# A nanobody against a Flavobacteriales pyrophosphokinase

Let us begin with the surface that the binder covered: a stretch of helix with neighbouring strands and loops, where hydrophobic side chains lay among charged and polar ones. It belonged to our target, 2-amino-4-hydroxy-6-hydroxymethyldihydropteridine pyrophosphokinase from Flavobacteriales. Every structure and binding outcome here was predicted by computation, and none was measured in an assay.

The target sequence: MKEGKKIVLSIGTNQGDKLENIVQCIQLIKEKIGMVTQVSKIYQTPSWGFESDPFFNCALELVSNKTPIETLELALAIEQEMGRTRSEQLGYQSRIIDIDLILFGNEVVDSEQLQLPHPLMQERKFVLLPLTDLNLDWEHPILKQSIPVLLENCSDQSECVVVQALAFL

The starting nanobody, 119 residues long: QVQLQESGGGLVQAGGSLRLSCAASGFTFSRYIMGWYRQAPGKEREFVAWIFPTGSTFYADSVKGRFTISRDNAKNTVYLQMNSLKPEDTAVYYCARIDYSLRTRTYYWGQGTQVTVSS

Numbering ran sequentially along each chain, without an antibody scheme. Each design changed the current lead, the best binder up to that point.

## Design 1

The first change, p.Ile98Leu in CDR3, was predicted to make the nanobody a more potent binder. The starting design had no reliable pose, whereas Leu98 now rested against the target's helical Leu76. Moving the side-chain branch outward may have improved the hydrophobic fit. This became the current lead.

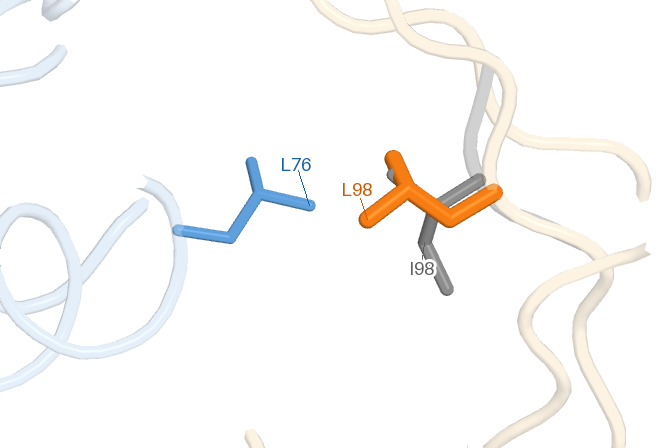
The p.Ile98Leu change beside target Leu76, with the old side chain gray, the new one orange and the target blue. Only one of the repeated predictions is pictured each time, with dashes for its possible hydrogen bonds; the text goes by what most predictions agree on, which may be fewer bonds.

## Design 2

Following p.Arg31Trp + p.Tyr100Glu, the target was expected to be bound far worse than by the current lead. In CDR1, Arg31 had touched target Glu112. In CDR3, Tyr100 had nestled against target Leu72, Leu76 and Leu114 while hydrogen-bonding to the backbone of Ile99 and Leu101. The variant could not be placed reliably. A charge among leucines was a plausible cause, but neither change was tried alone.

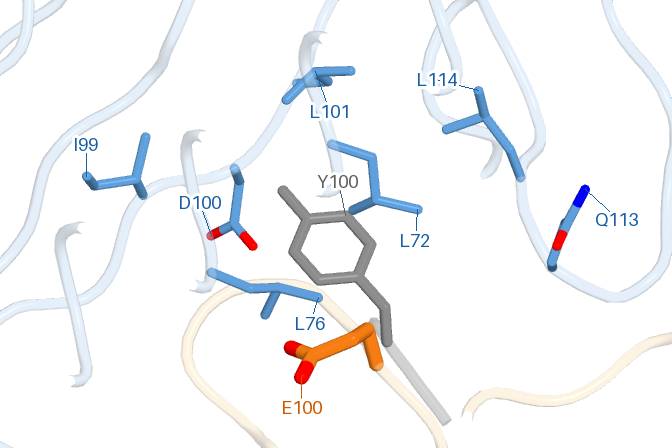
The p.Tyr100Glu change with target Leu72, Leu76 and Leu114.

## Design 3

Against the target, the CDR3 variant p.Leu102Met performed on par with the current lead in the prediction. Like leucine, methionine lay against target Asp100, His118, Arg124, Phe126 and Val127. It added Leu120 but lost a backbone hydrogen bond to His118. The site seemed to tolerate a similarly sized hydrophobic group, and the lead kept its leucine.

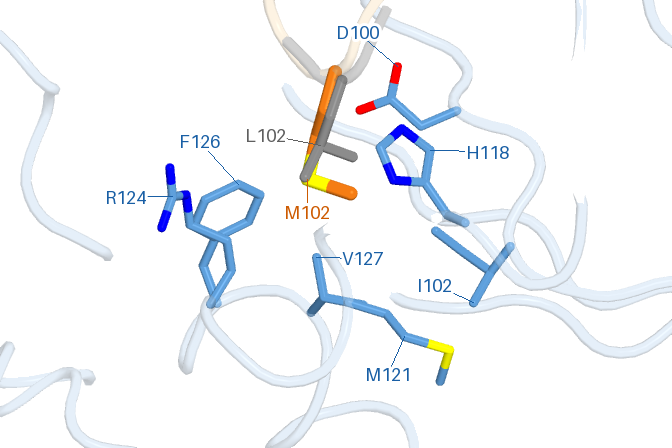
The p.Leu102Met change with target His118, Phe126 and Val127.

## Design 4

Next door, p.Arg103Ile was predicted to leave the binder far less potent than the current lead. Arg103 had hydrogen-bonded to target Thr45, Asn57 and the Pro46 backbone while leaning on Phe55 and Phe126. With isoleucine, no dependable pose emerged, probably because a short hydrocarbon could supply neither the reach nor the polar tip.

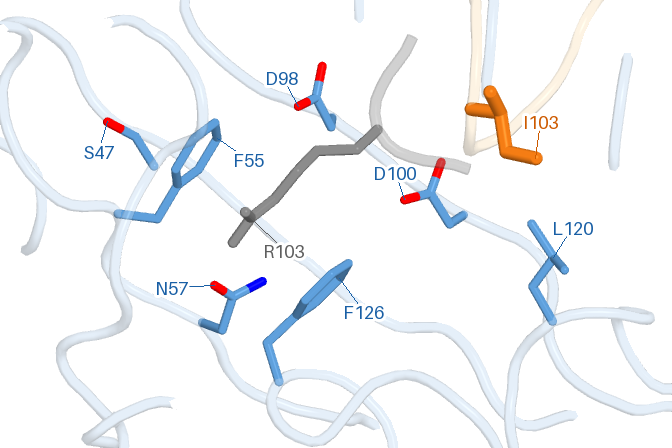
The p.Arg103Ile variant laid onto the earlier pose, with target Phe55, Asn57 and Phe126.

## Design 5

After p.Trp50Ala in CDR2, modelled binding was far worse than with the current lead. Trp50 had covered Leu76 and Gln80 on the target's helix. A methyl group presumably could not replace that broad ring, and the binder's placement became uncertain.

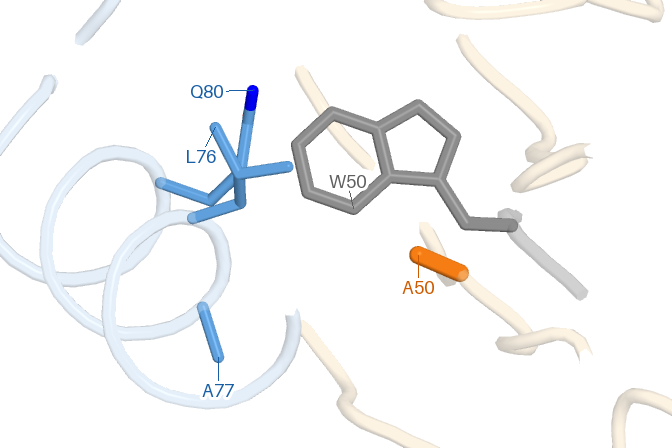
The p.Trp50Ala change with target Leu76, Ala77 and Gln80.

## Design 6

The CDR3 variant p.Tyr107Ala was computed to perform far worse than the current lead. It had no trustworthy pose, yet Tyr107 had made no consistent contact with the target, so the contacts did not explain the result. Perhaps the ring supported the binder's own loop.

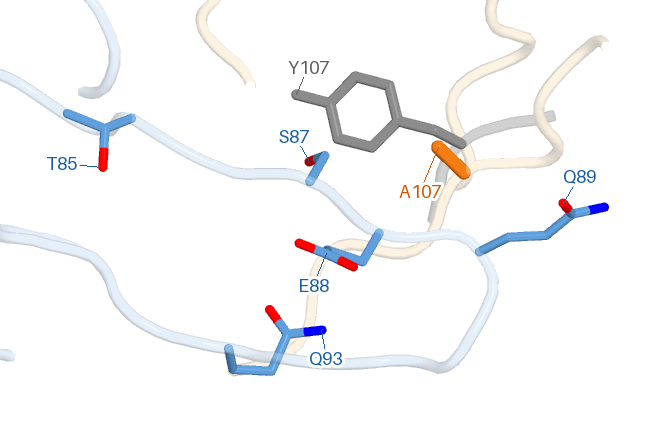
The p.Tyr107Ala change with target Glu88, Gln89 and Gln93.

## Design 7

Back in CDR2, p.Phe58Tyr was predicted to render the binder more potent than the current lead. Both rings lay against target Ala77 and Gln80. Elsewhere, binder Pro53 gained contact with target Gln113, while binder Thr54 stopped packing against target Glu73. The added hydroxyl showed no hydrogen bond, leaving the reason for the gain unclear. Tyr58 was carried forward.

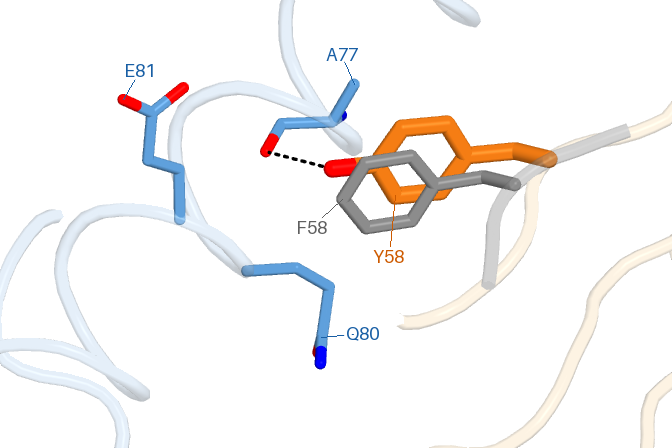
The p.Phe58Tyr change with target Ala77, Gln80 and Glu81.

## Design 8

Following p.Thr54Tyr + p.Arg105Val, the target was expected to be bound far worse than by the current lead. Thr54 in CDR2 had hydrogen-bonded to target Glu73, and Arg105 in CDR3 had formed salt bridges with target Glu79 and Asp100, despite the nearby positive Arg95. No reliable pose remained. Either crowding at position 54 or lost charge pairing at 105 could have been responsible.

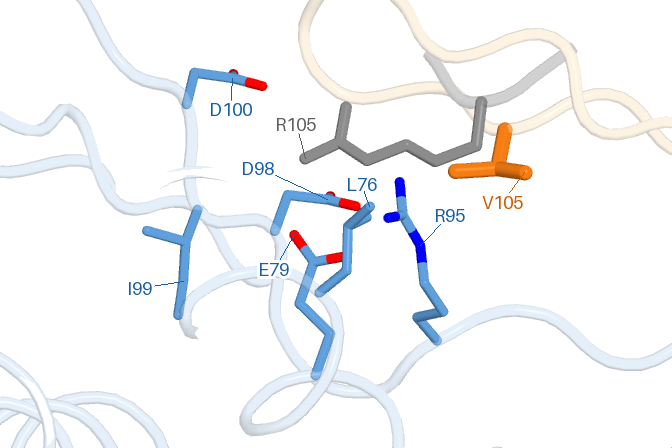
The p.Arg105Val change with target Glu79, Arg95 and Asp100.

## Design 9

The CDR3 variant p.Ser101Asp roughly matched the current lead in predicted binding. Serine had only grazed target Asp100 and His118, whereas aspartate hydrogen-bonded to His118. The cost of bringing a negative charge near target Asp100 may have offset that bond. The lead stayed as it was.

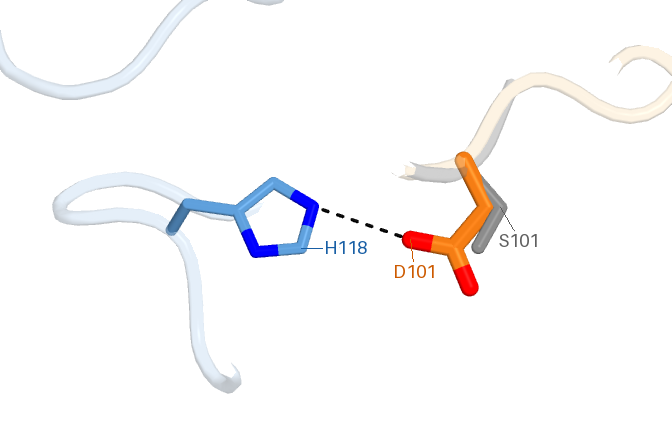
The p.Ser101Asp change with target His118.

## Design 10

The CDR2 change p.Phe52His was predicted to make binding far weaker than the current lead's. Phe52 had pressed against target Glu73 and Leu76, and with histidine the pose became doubtful. A smaller, more polar ring apparently suited this part of the helix poorly.

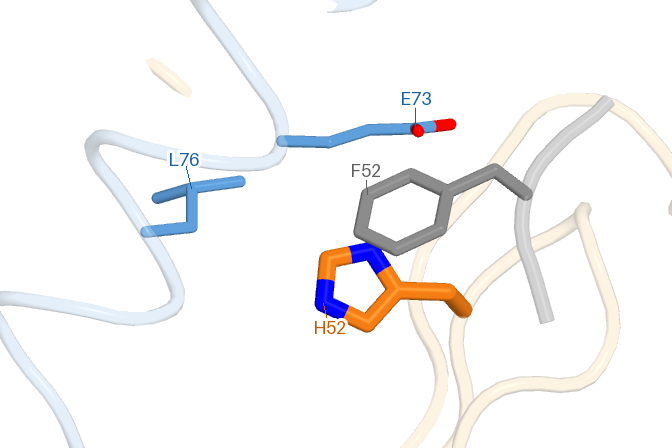
The p.Phe52His change with target Glu73 and Leu76.

## Design 11

After p.Arg103Thr + p.Arg105Phe in CDR3, the target was expected to be held far more weakly than by the current lead. Binder Arg103 had hydrogen-bonded to target Thr45 and Asn57, while binder Arg105 had paired with target Glu79 and Asp100. Neither replacement offered a long, charged side chain, which may explain why no dependable pose emerged, although their effects could not be separated.

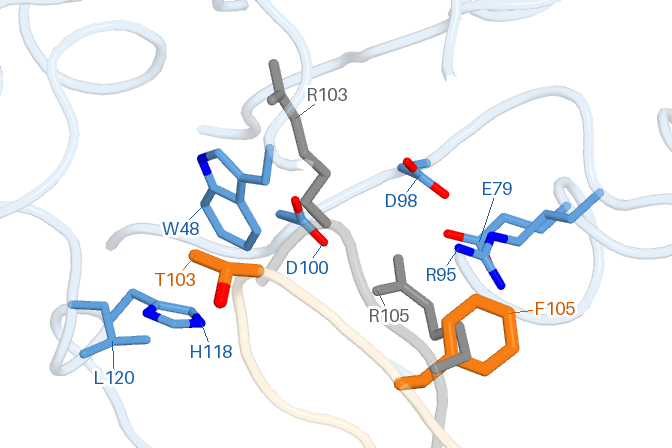
The p.Arg103Thr + p.Arg105Phe variant laid onto the earlier pose, with target Trp48, Glu79 and Asp100.

## Design 12

The CDR3 variant p.Leu102Trp performed far worse than the current lead in the prediction. Tryptophan kept most of leucine's partners and reached target Ile102, but lost the contact with Asp100 and the backbone hydrogen bond to His118. Binder Arg103 also lost its backbone bond to target Asp100. Since methionine had given up the His118 bond harmlessly, bulk disturbing the loop seemed the likelier cause.

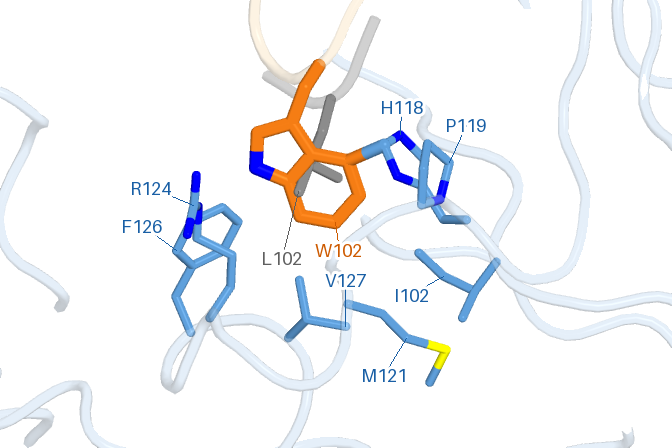
The p.Leu102Trp change with target Ile102, His118 and Phe126.

## Design 13

In CDR2, p.Tyr58Ala was predicted to leave the binder less potent than the current lead. Alanine lost the ring's contacts with target Ala77 and Gln80, and a salt bridge between binder Arg31 and target Glu112 also disappeared. Covering the helix here seemed useful, though removing this ring cost less than removing binder Trp50's had.

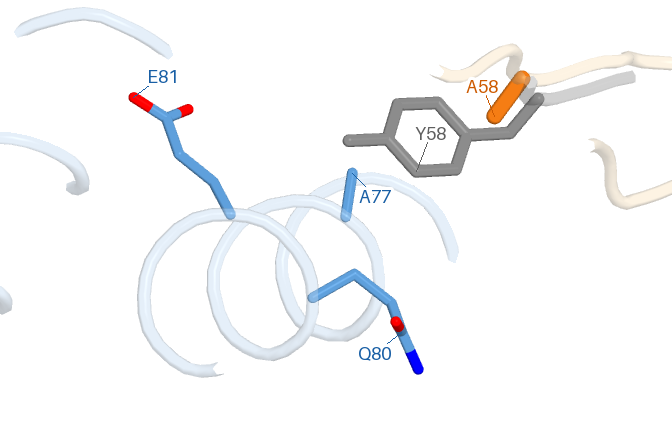
The p.Tyr58Ala change with target Ala77, Gln80 and Glu81.

## Design 14

Following p.Arg103Gly in CDR3, modelled binding fell far below the current lead's. Arginine's hydrogen bonds and its packing against target Trp48, Phe55 and Phe126 gave way to a glancing touch on His118. Binder Leu102 also stopped packing against target Asp100 and His118, and binder Pro53 against Gln113. The arginine thus appeared to help seat other parts of the interface.

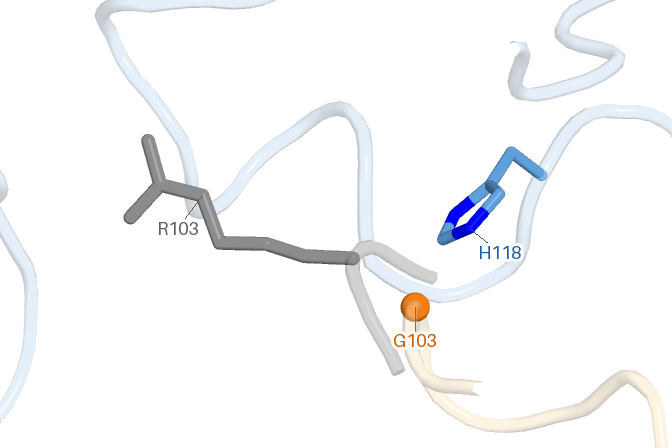
The p.Arg103Gly change near target His118, with the old binder laid onto the new pose.

## Design 15

The CDR2 variant p.Pro53Leu was computed to outperform the current lead. Leucine kept proline's contact with target Gln113, reached Ile69 and made a backbone hydrogen bond to Glu73. Binder Thr54 gained packing and a backbone bond with that glutamate, while binder Ser56 lost its hydrogen bond to it. Replacing proline frees a backbone NH, which may have helped alongside the longer hydrophobic side chain. Leu53 was kept.

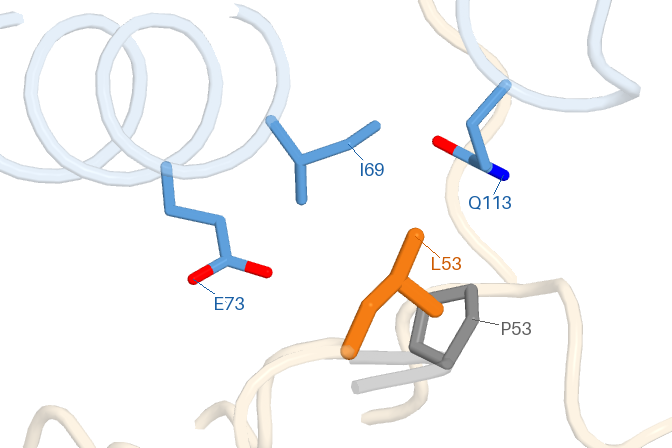
The p.Pro53Leu change with target Ile69, Glu73 and Gln113.

## Design 16

In CDR3, p.Asp99Ile + p.Ser101Asp was predicted to make the binder more potent than the current lead. Asp99 had only brushed target Gln113, and its replacement found no steady partner, while Asp101 again hydrogen-bonded to target His118. Binder Ile33 gained a backbone bond to target Gln113, and binder Arg103 packed against Trp48. Binder Tyr32 and Phe47 lost contacts with target Gln113 and Gln93, respectively.

Asp101 alone had been neutral in an earlier lead, so perhaps removing the nearby negative charge let its bond pay off. Position 99 was never changed alone, however, so the credit went to the pair, and both were carried forward.

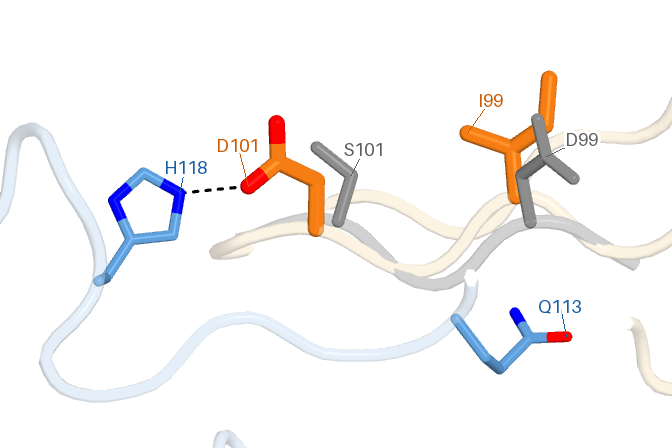
The p.Asp99Ile + p.Ser101Asp changes with target Gln113 and His118.

## Design 17

After p.Leu53Lys in CDR2, the target was expected to be bound far worse than by the current lead. Lysine gave up target Ile69, Glu73 and Gln113 and merely skimmed Ser111. Binder Ile33 and Thr54 lost their backbone bonds to the target, and framework Asp61 stopped packing against target Arg84. Despite the nearby glutamate, this position seemed to prefer a nonpolar side chain.

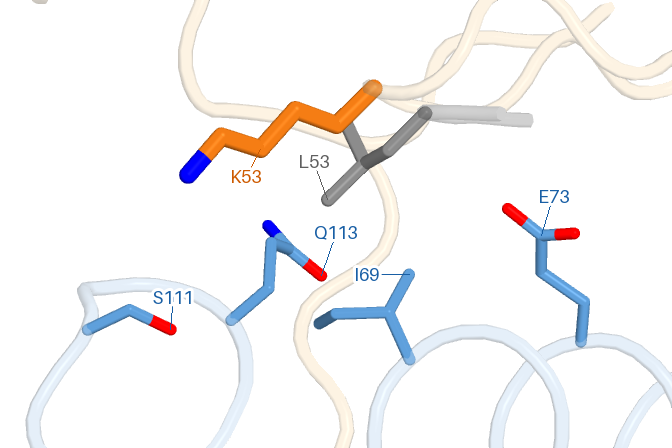
The p.Leu53Lys change with target Ile69, Glu73, Ser111 and Gln113.

## What the predictions favored

The best binder overall was design 16, carrying p.Pro53Leu + p.Phe58Tyr + p.Ile98Leu + p.Asp99Ile + p.Ser101Asp. It was predicted to bind far better than the start, with a confidently modelled interface.

Its sequence: QVQLQESGGGLVQAGGSLRLSCAASGFTFSRYIMGWYRQAPGKEREFVAWIFLTGSTYYADSVKGRFTISRDNAKNTVYLQMNSLKPEDTAVYYCARLIYDLRTRTYYWGQGTQVTVSS

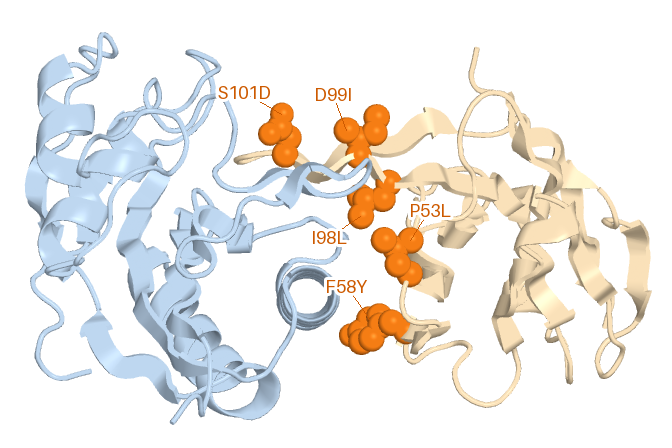
The final complex, with the target pale blue, the binder pale orange and side chains that differ from the start as orange spheres.

So what did this target want? Along its helix, the predictions favored hydrophobic cover from the binder: aromatic Trp50, Phe52 and Tyr58, with leucines at 53 and 98. In CDR3, they favored a medium-sized hydrophobic residue at 102, arginine at 103, and aspartate at 101 when paired with isoleucine at 99. Binder Tyr100 among the target's leucines, and Thr54 and Arg105 facing its acidic residues, also looked worth keeping, although each was only changed in combination.

The predictions argued against trimming the aromatic rings, even binder Tyr107 with no steady target contact. They also disfavored histidine at 52, lysine at 53, a bulky ring at 102 and every replacement tried for Arg103.